# Editing a nanobody against YhbS

The target is YhbS, a predicted bacterial N-acetyltransferase.

Target sequence: MSYQLRPHTDADLPAMLACIRAAFAQYQGLLDPPSSAEQKTLEHVRAELRDAEALVAEQDGSLVGCVFLHRRAESVYIDRLSVLPSHRGLGIGDALLRALEKRARGQGARGLSLSVRLALEAQQDYYRRRGFAHASFGTHAGYAQPTYRNMFKPLTLASAQHEEAL

Starting nanobody, numbered sequentially along the chain: QGQLVESGGGLVQPGGSLRLSCADAGDSLAYRQVAWYRQAPGKERELVARISDTGSINYADFVKGRFTISRDNAKSTLYLQMNSLKPEDTAMYYCARGSASEEFALYWGQGTRVTVSA

Here is the predicted structure of the unmutated complex.
């Protein structure tokens, strides 16, 4: 099976929202506080993308995965890495992360950052195996103990002038 | 890339009130997780109040009903009504906005100073 990675367009927003909801449904009942992903609307996604970018994975005209990128002063923050449950195990998540990393290097970013719930051990291991290390703990309002960790992956800055694919 | 701009700080006597406002010229506060933080001299920045992107509200324990956070999505403006102010409320107050995630503040304003003079 082959899939194609590309930047999002406005036409993608409904499919991106559906993909995010489908991908995060597996965590229902496992997170405290619960994820807000299931309550998001098109207006929320549109507002987020006003100051963020997204990459999408497409197969046979259908969106099957996405990831959001937030530029910071010296890093890119990764959010909402999502792959449809029907398309898991095909390496789509890794491909999205690799494309995101290439884009971040081309933008001069010194690293990638993300946040992951402490309750999600498999997701923490997934990012750890890909070069992300613990940076700090975070705590949701109303909690006395940490609820998530921030992770960081350093990047070597590189010119992207010869890698304009996508 | 909107820039968060706080206003409404100042000097007030104990027991007094202030209303802080936070706006973004780029209309970036609508449908987002937003929060107020404060930082007193020599202390770490701490959460005061938060509104999730879906409208859930959380307050720090020290607020004890004295402060009210609110948001006007049509004006893309965040407010903090502070009543019954105490000298220990003296701090720089920062408006913050998260990404779509509720885990942390991603963007910060420059702050507005609140001084409660005993």

All structures and changes in binding described here come from computation, not experiment.

1. A100E replaces a CDR3 alanine that rests against target E48 and hydrogen-bonds through its backbone to target K40. We'd expect this variant to bind far more weakly than the parent sequence, here the starting design. No reliable pose emerges, perhaps because a larger, acidic side chain sits badly beside E48.

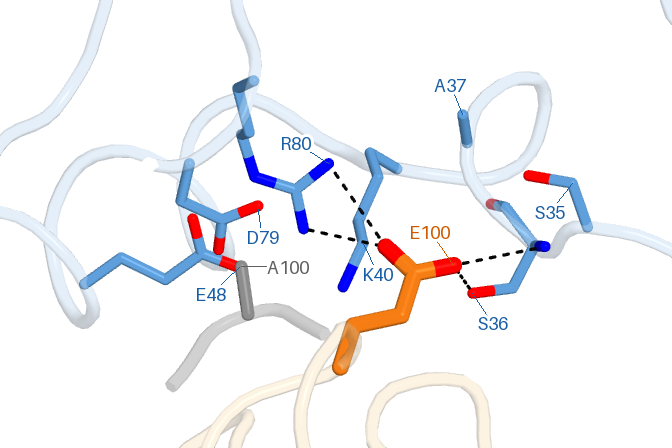
A100E near target K40 and E48, with the old side chain gray, the new one orange and target residues blue. Here and below, any dashes link polar atoms that lie close in one sampled model; only those that persist from model to model count as bonds in the text.

2. D27Y and R32I alter CDR1, where the D27 backbone bonds to target R50, and R32 pairs with target D51 and bonds to the target A47 backbone. The result is predicted to be a much looser binder. It has no dependable placement; losing the salt bridge could contribute, but the edits cannot be separated.

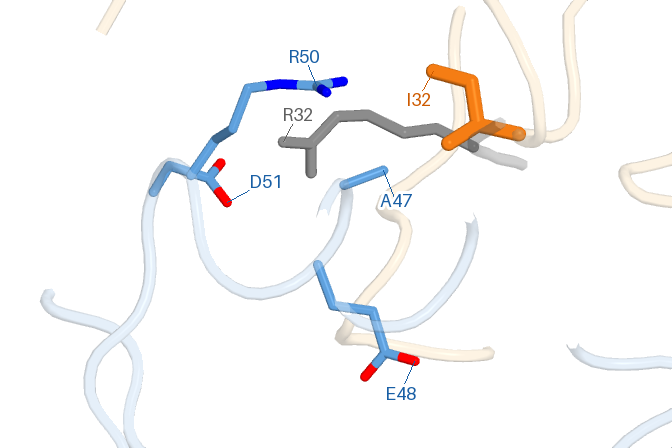
R32I with target A47, E48, R50 and D51.

3. Y31G, E102M and Y107V come together. Y31 lies against target E43 and H44, E102 has no regular partner, and Y107 grazes target D51, H70 and R71. With these edits, predicted binding is far poorer. The pose is uncertain, though stripping Y31's ring from the target helix is a plausible cost.

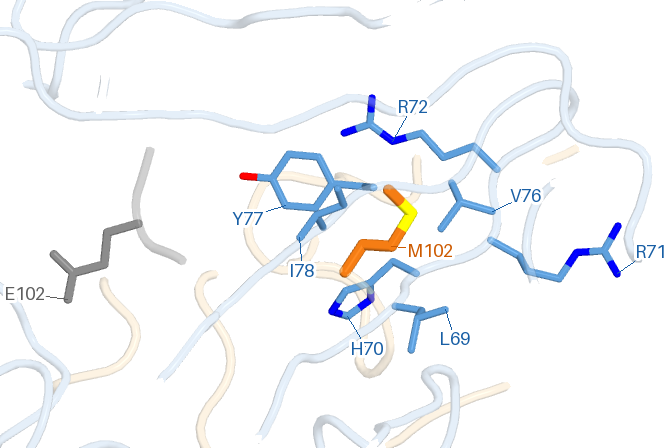
E102M, laid onto the parent sequence's pose, near target H70, R72 and Y77.

4. T54V, S99A and A100S change residues that hydrogen-bond to target Q39, D79 and K40, respectively. The modelled binder appears to hold more tightly and becomes the parent sequence. V54 meets target S36 and Q39, the A99 backbone bonds to target H70, and S100 rests on target Y77. Binder D27 and E103 gain salt bridges to target R50 and R72, so the benefit may be spread across the interface.

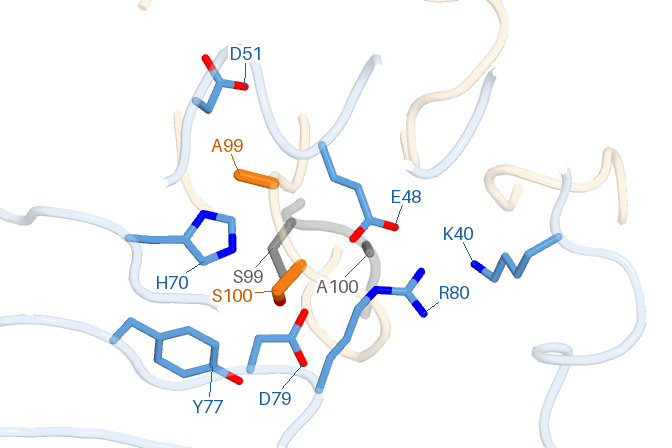
A100S and S99A with target K40, H70, Y77 and D79.

5. E103V removes the CDR3 carboxylate paired with target R72. We'd expect weaker binding than the parent sequence's. Valine settles against target Y77, but that nonpolar contact apparently cannot make up for the missing acid.

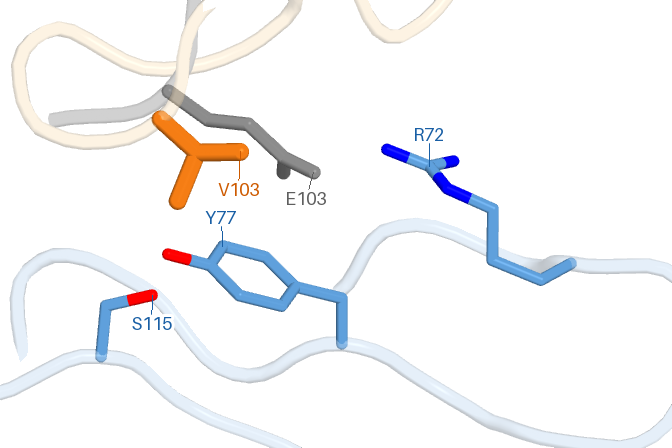
E103V with target R72, Y77 and S115.

6. E103R reverses the charge facing target R72. This gives a looser binder in the prediction. The arginine pairs with target D79 and touches target S115, yet the position seems to suit a negative charge better.

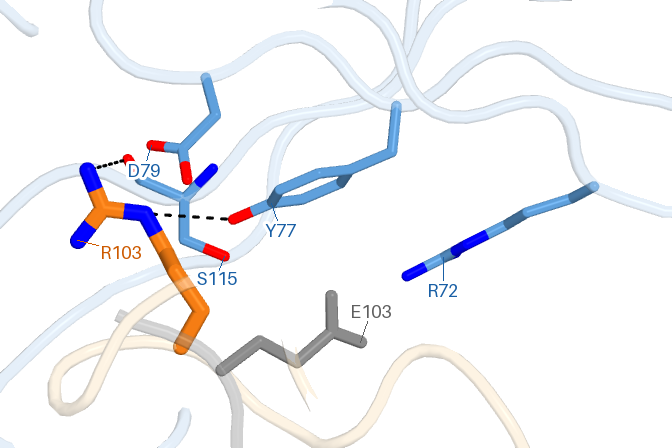
E103R with target R72, D79 and S115.

7. E103D shortens the same partner of target R72 by one methylene. Binding is predicted to be better, and the edit is carried forward. D103 gives up the salt bridge and only brushes target H140, while binder D53 and E102 gain hydrogen bonds to target S36 and S35. The bridge itself is thus dispensable, and the shorter acid may let its neighbours sit better.

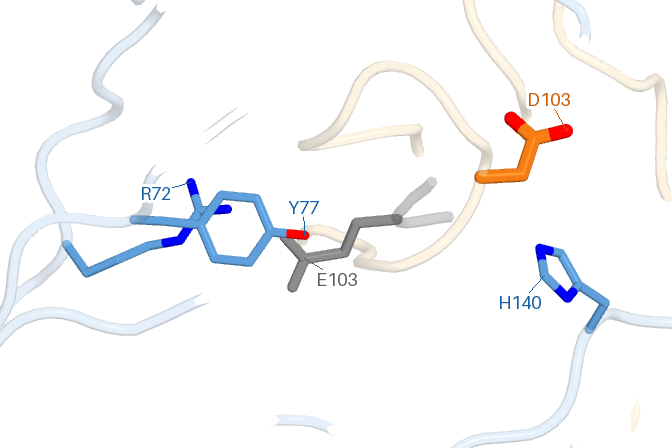
E103D with target R72, Y77 and H140.

8. D53R, F104L and A105R span CDR2 and CDR3. D53 pairs with target K40 and bonds to target S36 and H44; F104 nestles among target S115, R117, H140 and Y148; A105 skims target R72. The computed binding appears much less tight. No convincing pose is found, but a positive charge facing K40 and the missing aromatic ring are both reasonable suspects.

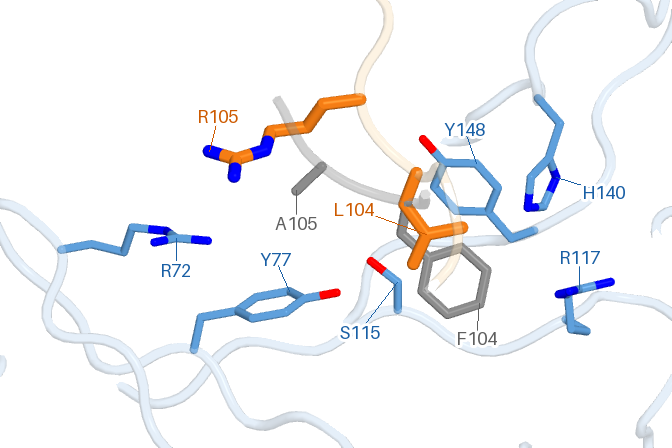
F104L and A105R with target R72, S115, R117, H140 and Y148.

9. Y31H, R32M and Y107Q replace the ring on target E43, H44 and A47, the arginine paired with target D51, and the tyrosine bonded to target R72. We'd expect far weaker binding. H31 stays on the helix and bonds to target H44, but M32 and Q107 make no lasting contact. Their lost polar interactions probably matter, though no edit is isolated.

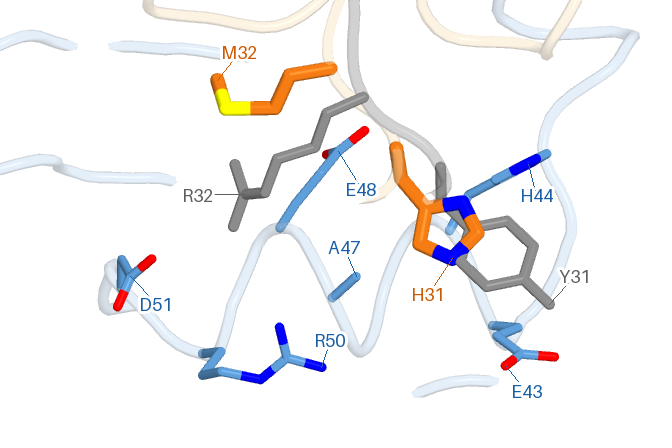
Y31H and R32M with target E43, H44, A47 and D51.

10. S100A takes the hydroxyl off the serine lying against target Y77. The resulting binder is predicted to be much looser. Alanine still touches Y77, so the local contact does not explain the drop. The cause may be indirect: binder E102 swaps its bond to target S35 for target H140, while binder Y31 and S101 leave target A47 and R80.

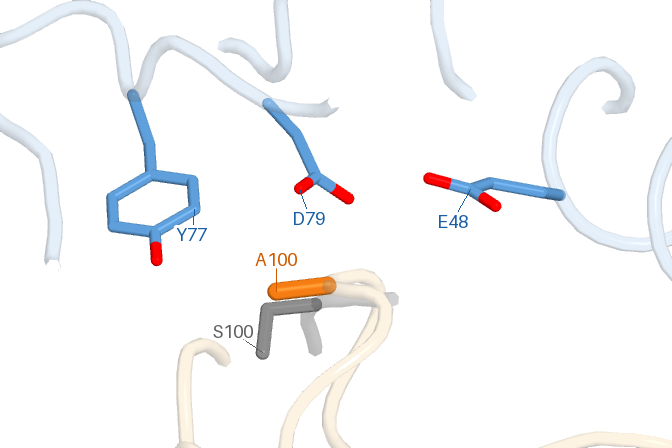
S100A with target E48, Y77 and D79.

11. G98L and S101N now accompany S100A. G98 has no stable contact, S100 touches target Y77, and S101 bonds to target K40 and D79 while leaning on target R80. Predicted binding is better, making this the parent sequence. The pose shifts: the A100 backbone bonds to K40, N101 bonds to D79, and binder D53 closes against target K40 and H44. L98 finds no consistent partner. The effect of alanine at 100 seems to depend on the surrounding loop.

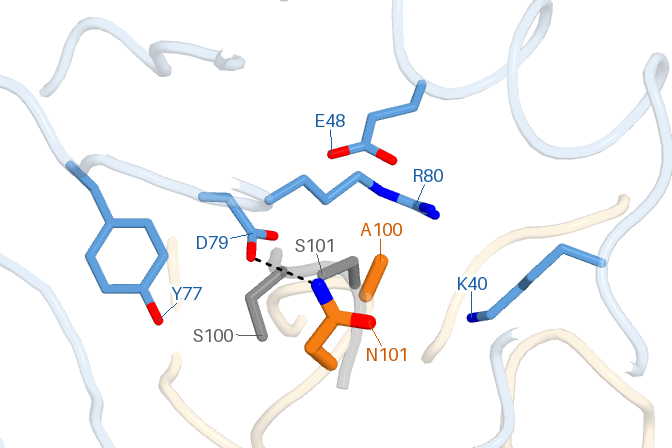
S101N and S100A with target K40, Y77, D79 and R80.

12. Y31S, R50F and F104W touch separate patches. Y31 covers target E43 and H44, binder R50 meets target A141, and F104 sits among target R72, Y77 and N150. In the model, the variant appears to bind far less tightly. Without a trustworthy pose, lost helix packing and crowding by tryptophan remain guesses.

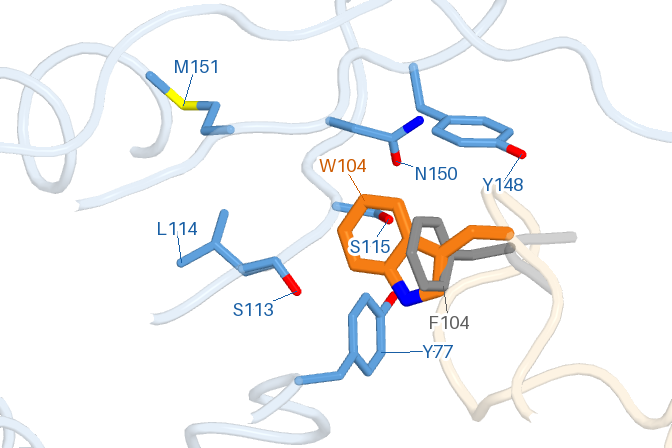
F104W, laid onto the parent sequence's pose, near target Y77, Y148 and N150.

13. D27I and Q33S return to CDR1. D27 pairs with target R50 but also lies near the negative target D51, and Q33 has no persistent contact. We'd expect stronger binding, and both edits are kept. I27 just grazes D51, while binder D24 takes over the bridge to target R50 and the binder S28 backbone bonds to D51. Relief of charge repulsion is plausible, although Q33S may contribute.

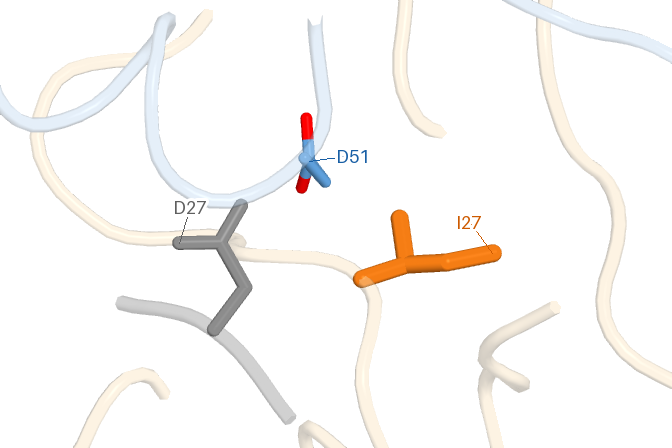
D27I beside target D51, with the earlier binder laid onto the new pose.

14. R32S, E102D and D103E all change charged residues. R32 pairs with target D51, E102 pairs with target R117, and D103 engages target H140, A141 and Y148. The prediction is a far looser binder. E103 keeps similar partners, but S32 disengages and D102 only brushes target S36. The shorter side chains at 32 and 102 lose their salt bridges, a likely source of the drop.

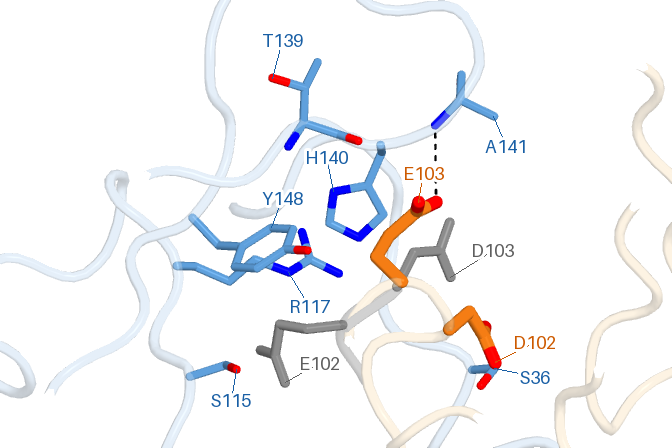
D103E and E102D with target S36, R117, H140, A141 and Y148.

15. R32N, D103N and Y107L neutralize the partner of target D51 and the acid beside target H140, and replace the tyrosine bonded to the target R71 backbone. Binding is expected to be far poorer. The binder shifts, N32 and L107 lose hold, and N103 lies against target S115 and Y148. Binder D24 and S28 also lose interactions, suggesting a wider loosening around CDR1.

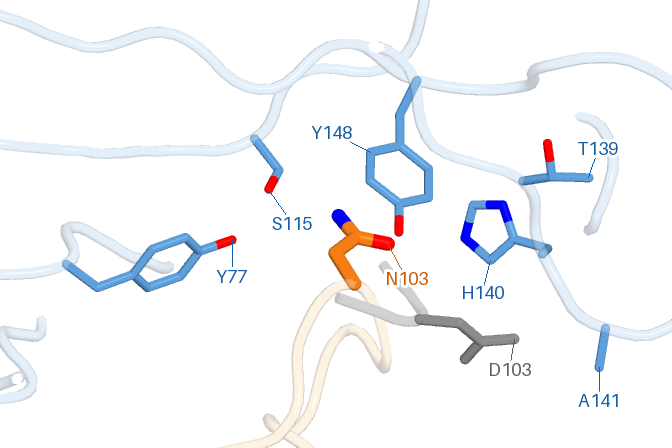
D103N with target S115, H140, A141 and Y148.

16. V54T, N101E and F104Y are combined. V54 touches target S36 and Q39, N101 bonds to target S35, R117 and H140, and F104 fits among target R72, Y77, Y148 and N150. The modelled variant appears to bind about as tightly, so the parent sequence stays. E101 adds a salt bridge to R117 and bonds to target S36 and A37, Y104 bonds to R72, and T54 loses S36. The cost of burying polar groups may offset the new bonds.

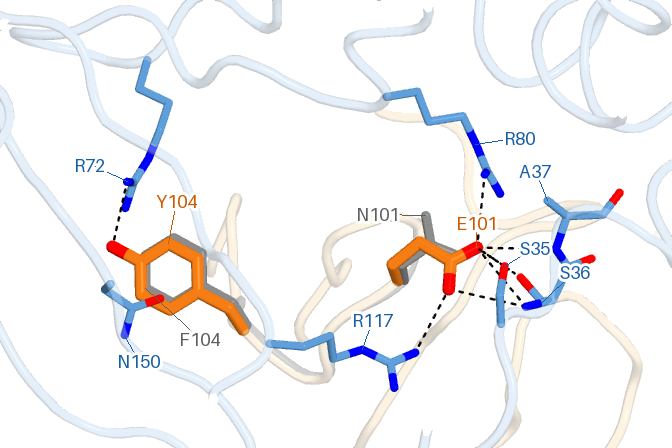
N101E and F104Y with target S35, S36, A37, R72 and R117.

The best design is variant 13, predicted to bind far better than the start, with a confidently modelled interface. It carries D27I, Q33S, T54V, G98L, S99A, S101N and E103D.

Final sequence: QGQLVESGGGLVQPGGSLRLSCADAGISLAYRSVAWYRQAPGKERELVARISDVGSINYADFVKGRFTISRDNAKSTLYLQMNSLKPEDTAMYYCARLAANEDFALYWGQGTRVTVSA

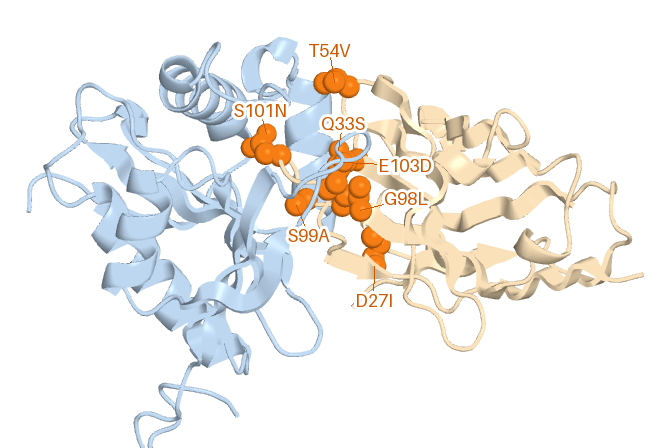
The final complex, with the target pale blue, the binder pale orange and side chains that differ from the start as orange spheres.

The predictions favor a binder that meets the target's K40 to D51 stretch with complementary charges: R32 and R97 for target D51, D53 for target K40, and D24 for target R50. Binder Y31 lays an aromatic ring on the helix, and an uncharged residue at 27 avoids placing an acid beside target D51. Every variant replacing Y31 or R32 fares much worse, though always alongside other edits.

In CDR3, they favor small residues at 99 and 100, with the choice at 100 depending on its neighbours, and a polar side chain at 101. Binder E102 reaches target R117, aspartate is the preferred residue tried at 103, and F104 fills the patch formed by target R72, Y77, Y148 and N150, where tyrosine also seems tolerated. The predictions argue against glutamate at 100 and valine or arginine at 103 and, less directly, against reversing the charge at 53, shortening 102, or putting leucine or tryptophan at 104.